# Shaping a nanobody to the surface of Rpo7

The binder covers a stretch of strands and loops on DNA-directed RNA polymerase subunit Rpo7, along with the edge of a short helix. This surface mixes aromatic rings with small polar residues and side chains of both charges. All structures and changes in binding described here come from computation, and none has been checked by experiment.

Target sequence: MYQIVSVEDEIPVPPEKLNLEVEKAVKESLEEKFEGNINYNIGVILAVIEIEEIKEGFILPGDPSVHYPVKFKLLSWMPRDREIVQGEVVDITEFGAFIRCGALDGLVHISQVIDDYVSYDEKNSQLVGKQTRKILKEGDKVRARIISISFKEQSKLGLTMRQPLLGNLKWLTEEPSKAKTEKRKKKRKGRRKGKSG

Starting nanobody (VHH, 119 residues): EVQLQESGGGLVQAGGSLRLSCAASGRLESFLFVGWFRQAPGKEREFVAEIDTSIGIPYYADSVKGRFTISRDNAKNTVYLQMNSLKPEDTAVYYCAATSPSTRHKYYWGQGTQVTVSS

Residues are numbered sequentially along each chain, not by an antibody convention, and replacements are always in the binder.

In the starting model, binder residues L32, F33, T99, R104 and Y107 gather around target F95. Binder F33, F47, E50 and Y59 meet target H109, while D52, I55 and I57 of CDR2 reach target K156, S150 and S148, respectively. This design is the first running best, and each variant is built from and compared with the running best of the moment.

## 1. L32K and I57S

Once L32K and I57S are in the sequence, predicted affinity is much lower. L32 in CDR1 rests against target F95, and I57 in CDR2 against target S148. The variant cannot be placed reliably, so its contacts are unknown. Both replacements trade a hydrophobic side chain for a polar one, and either could be responsible.

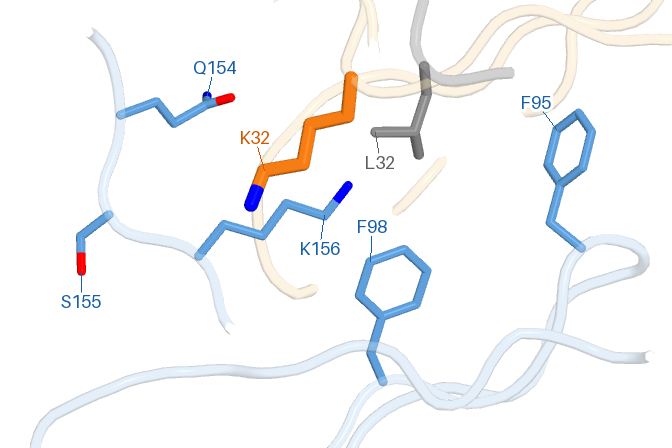
L32K near target F95, F98 and K156, with the old side chain gray, the new one orange and target residues blue. Each close-up shows one of several predicted models, with close polar atoms joined by dashes; only those that persist from model to model count as bonds in the text.

## 2. I57V and Y107L

The pair I57V and Y107L appears to impair modelled binding severely, and no dependable pose emerges. Valine shortens the side chain facing target S148. Leucine removes the CDR3 ring that lies against target E94 and F95. Both keep some hydrophobic character, so lost reach or shape is a plausible cause, though the two effects cannot be separated.

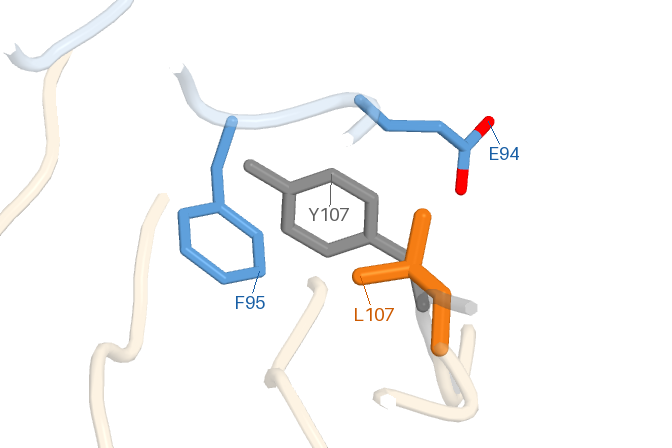
Y107L beside target E94 and F95, with the variant laid onto the earlier pose.

## 3. F33I and T99I

The F33I and T99I replacements greatly reduce predicted affinity for the target. F33 in CDR1 spans target F95, L107 and H109, and T99 in CDR3 also touches F95. A branched isoleucine may fit poorly where a flat ring sits, or crowd the space threonine fills. The variant's position is too uncertain to tell.

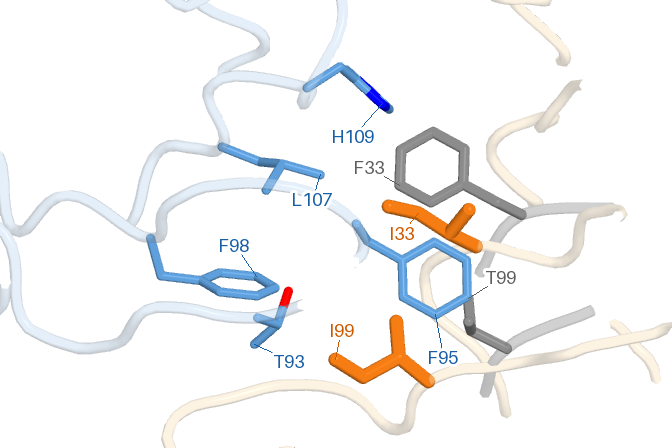
F33I and T99I with target F95, L107 and H109.

## 4. I57L

Here is the call for I57L: predicted binding is about flat. Isoleucine lies against target S148, whereas leucine only grazes I147 and S148. The two have the same size and similar chemistry, and moving the branch seems to matter little here. The running best keeps I57.

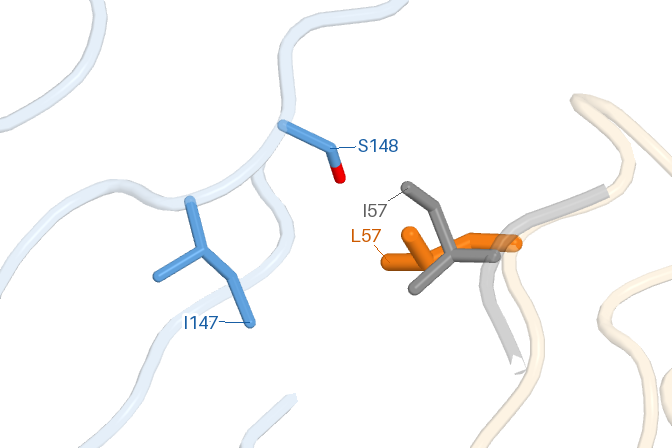
I57L beside target I147 and S148.

## 5. L32V and Y59N

With L32V and Y59N in place, affinity is expected to be far lower, and the model finds no trustworthy placement. Valine shortens the side chain that meets target F95. Asparagine removes the CDR2 ring that covers target H109 and Q112. The pair may therefore thin the packing in two places at once.

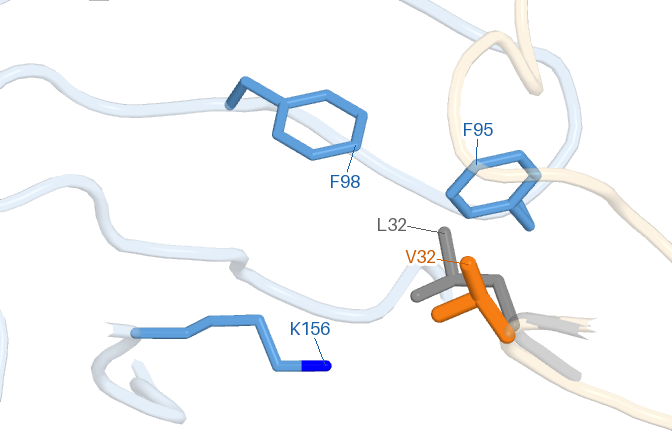
L32V near target F95, F98 and K156, with the variant laid onto the earlier pose.

## 6. F33N

F33N appears to impair computed binding severely, leaving no credible pose. Because it comes alone, the loss can be assigned to position 33. A small polar amide probably cannot replace the broad nonpolar face that phenylalanine offers to target F95, L107 and H109.

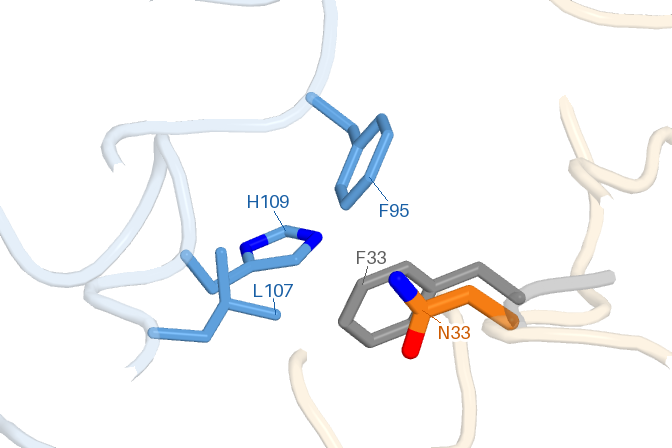
F33N with target F95, L107 and H109.

## 7. I55L and P101K

The I55L and P101K replacements enhance predicted affinity for the target. In CDR2, I55 touches only target S150, while L55 lies along S148, I149, S150 and K156. Leucine branches farther from the backbone, which may let it settle across this strand. Position 101 in CDR3 makes no consistent contact as either proline or lysine.

Elsewhere, binder I57 gains contact with target I147, and framework E44 loses its salt bridge to target K130. The broader packing is an attractive explanation, but P101K could contribute by altering its loop. Both replacements enter the running best.

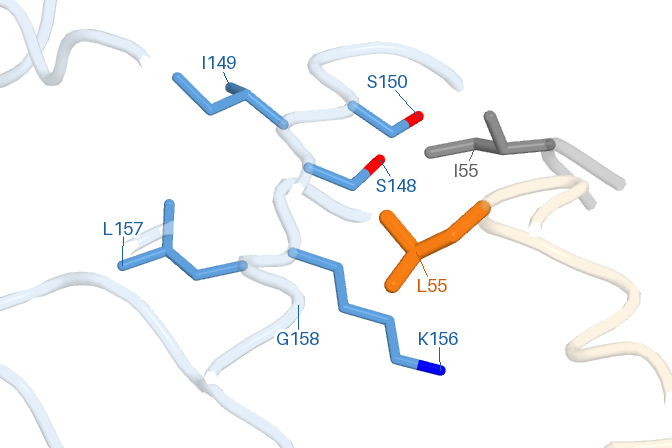
I55L with target S148, I149, S150 and K156.

## 8. R104L

Here is the call for R104L: predicted binding is sharply down. In the running best, R104 of CDR3 leans on target F98, and in the starting model it also forms a salt bridge with target D91. With leucine, the binder has no well-defined position. Arginine's length, charge or flat guanidinium group may be needed, although one packing contact hardly explains so large a loss.

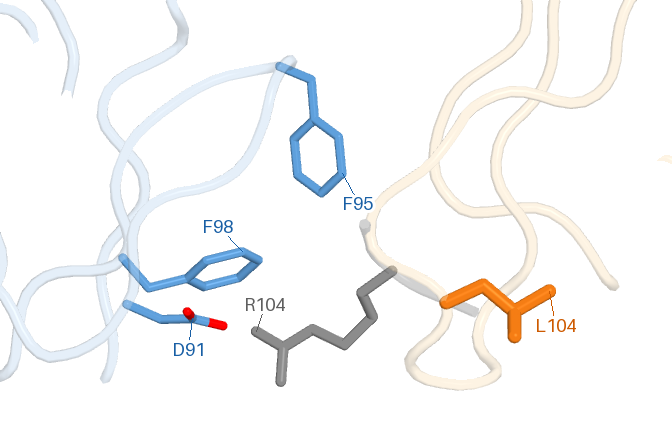
R104L near target D91, F95 and F98, with the variant laid onto the earlier pose.

## 9. F31I and F33L

Once F31I and F33L are introduced, computed affinity is much lower and the pose is unresolved. F31 in CDR1 has no lasting target contact, though it could support the loop. Leucine at 33 stays hydrophobic but gives up the ring against target F95, L107 and H109. Together with variants 3 and 6, this suggests a need for an aromatic shape, although F31I may share the blame.

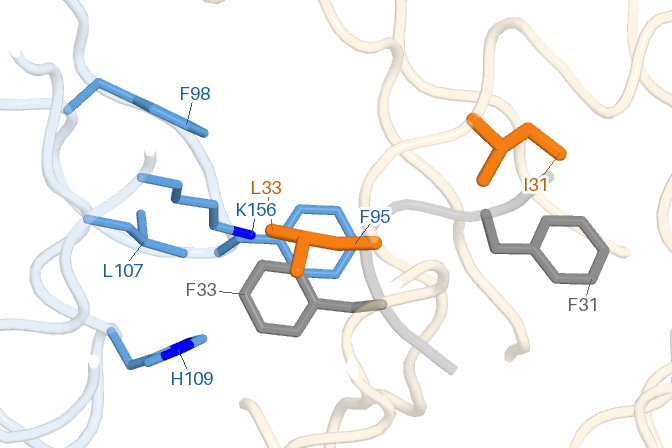
F33L and F31I with target F95, F98, L107, H109 and K156.

## 10. D52L and Y107R

The combination of D52L and Y107R appears to improve modelled binding to the target. Position 52 in CDR2 exchanges a salt bridge with target K156 for hydrophobic contact with target L107. In CDR3, R107 gives up tyrosine's contact with target F95 but still lies against E94 and now forms a salt bridge with it. Binder H105 also gains contact with target F95 and F98, while binder S54 loses a hydrogen bond to K156.

Leucine against leucine and arginine against glutamate are both sensible matches, and neither is tested alone. Both replacements are carried forward.

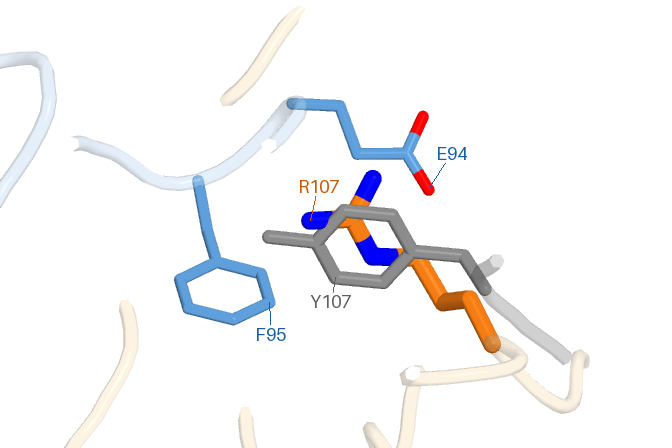
Y107R beside target E94 and F95.

## 11. L32I and R107D

The L32I and R107D replacements strongly reduce expected affinity, and no convincing complex forms in the model. Aspartate puts a negative charge where arginine pairs with target E94, so repulsion is a likely factor. Isoleucine also reshapes the side chain next to target F95, and its effect may not be negligible.

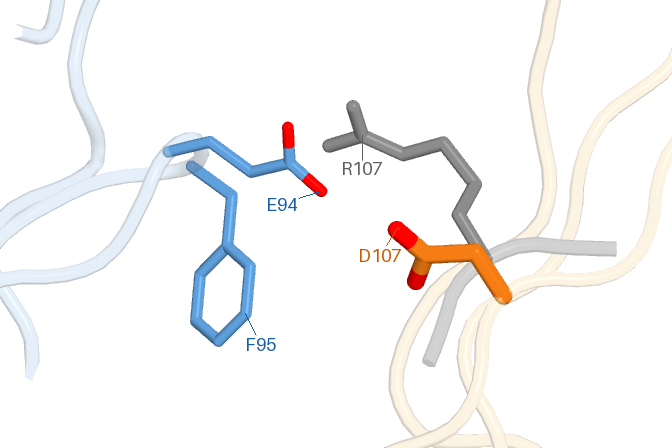
R107D beside target E94 and F95, with the variant laid onto the earlier pose.

## 12. E50F and Y59L

Here is the call for E50F with Y59L: modelled binding is far down. E50 in CDR2 touches target H109 and hydrogen-bonds to it, while Y59 covers H109 and Q112. Phenylalanine cannot make that bond, and leucine lacks tyrosine's ring and hydroxyl. The new pose is uncertain, but the histidine's surroundings seem poorly served by this pair of nonpolar side chains.

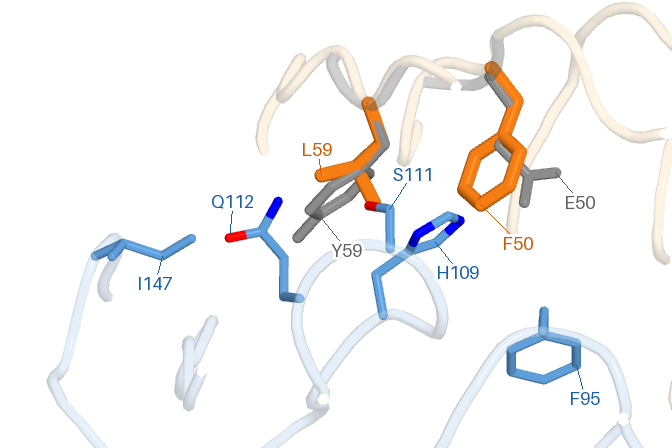
Y59L and E50F near target H109, S111 and Q112, with the variant laid onto the earlier pose.

## 13. E50S and R107Q

Once E50S and R107Q are in the sequence, predicted affinity is far lower. S50 retains a hydrogen bond to target H109 but now rests against F95. Q107 still touches target E94, without the charge for a salt bridge.

The binder also shifts. Its L32 moves from target F95 to F98, and framework F37 meets target E94 and F95. Binder L52 loses target L107, and binder L55 loses target S148. Keeping the hydrogen bond is evidently not enough to hold the original arrangement.

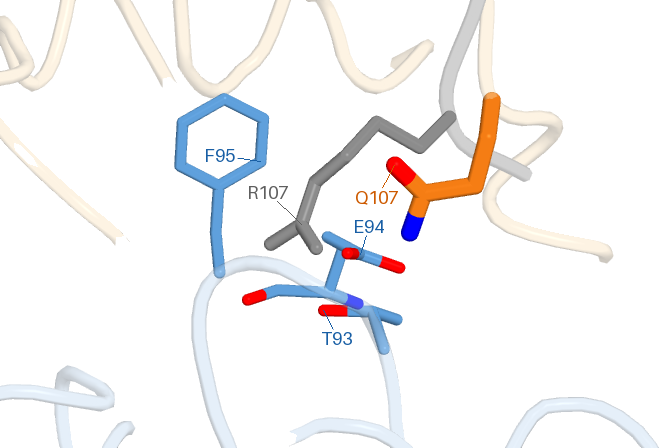
R107Q near target T93, E94 and F95, with the old binder laid onto the variant's pose.

## 14. I57Q

I57Q appears to improve computed binding to the target. Where isoleucine offers target S148 only nonpolar contact, glutamine forms a hydrogen bond with it and lies against I147. Leucine makes no appreciable difference at this position, so the gain plausibly comes from combining reach with a polar tip. The serine of variant 1 is polar but much shorter. Q57 joins the running best.

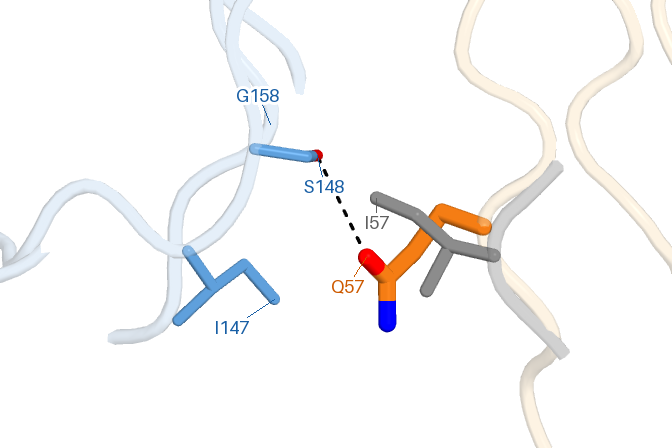
I57Q with target I147, S148 and G158.

## 15. E50L and T99I

The E50L and T99I replacements greatly reduce predicted affinity, and the binder adopts a different pose. L50 now contacts target Y2 and L75 in place of H109, while I99 only brushes target L46, having left F95. Leucine cannot hydrogen-bond to the histidine, which may help release the original site. However, T99I also occurs in variant 3, so it remains a suspect.

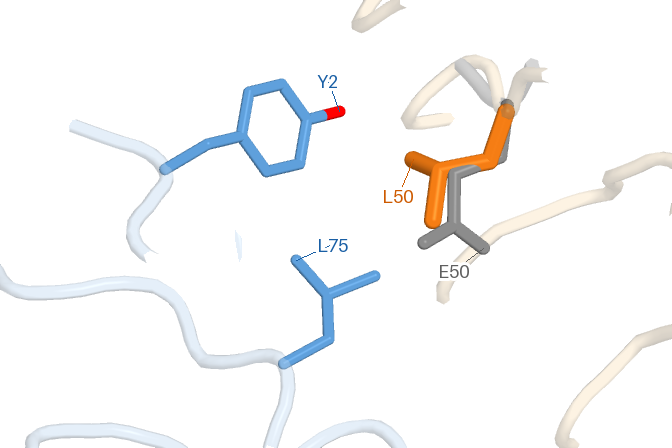
E50L near target Y2 and L75, with the old binder laid onto the variant's pose.

## The resulting design

The best design overall is variant 14, which carries D52L, I55L, I57Q, P101K and Y107R.

Final sequence: EVQLQESGGGLVQAGGSLRLSCAASGRLESFLFVGWFRQAPGKEREFVAEILTSLGQPYYADSVKGRFTISRDNAKNTVYLQMNSLKPEDTAVYYCAATSKSTRHKRYWGQGTQVTVSS

It is predicted to bind far better than the starting nanobody, with moderate confidence in the modelled interface. In this model, binder K101 forms a salt bridge with target E153, a contact not seen when the lysine is first introduced.

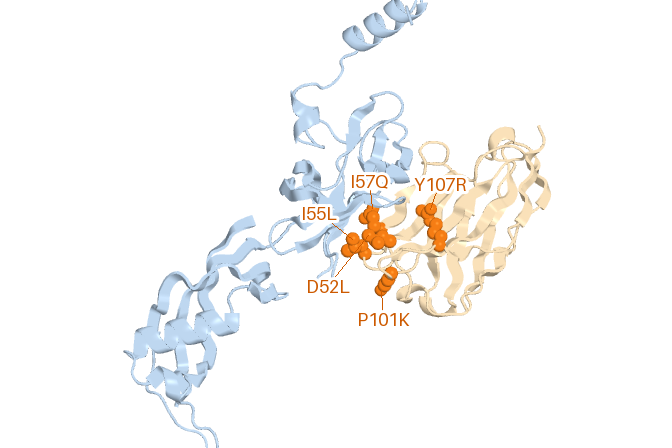
The final complex, with the target pale blue, the binder pale orange and side chains that differ from the start as orange spheres.

## What this surface asks of a binder

The predictions favor a hydrophobic and aromatic center over target F95, L107 and H109. Binder F33 spans all three, supported by L32, T99 and H105 at F95 and by L52 at L107. Target H109 is best served by the hydrogen bond from binder E50, with the rings of F47 and Y59 alongside.

Along target I147 to S150, the models favor leucine at binder position 55 and a long hydrogen-bonding side chain, glutamine, at 57. They also favor positive charge at binder 107, opposite target E94, and perhaps at 101, opposite target E153. Arginine at 104 is worth keeping even though it has no steady contact in the final model.

The clearest changes to avoid are a small polar residue at 33 and leucine at 104, each predicted to be very costly alone. Evidence from paired replacements also argues against aliphatic residues at 33, isoleucine at 99, loss of the positive charge at 107, and replacing L32, E50 or Y59.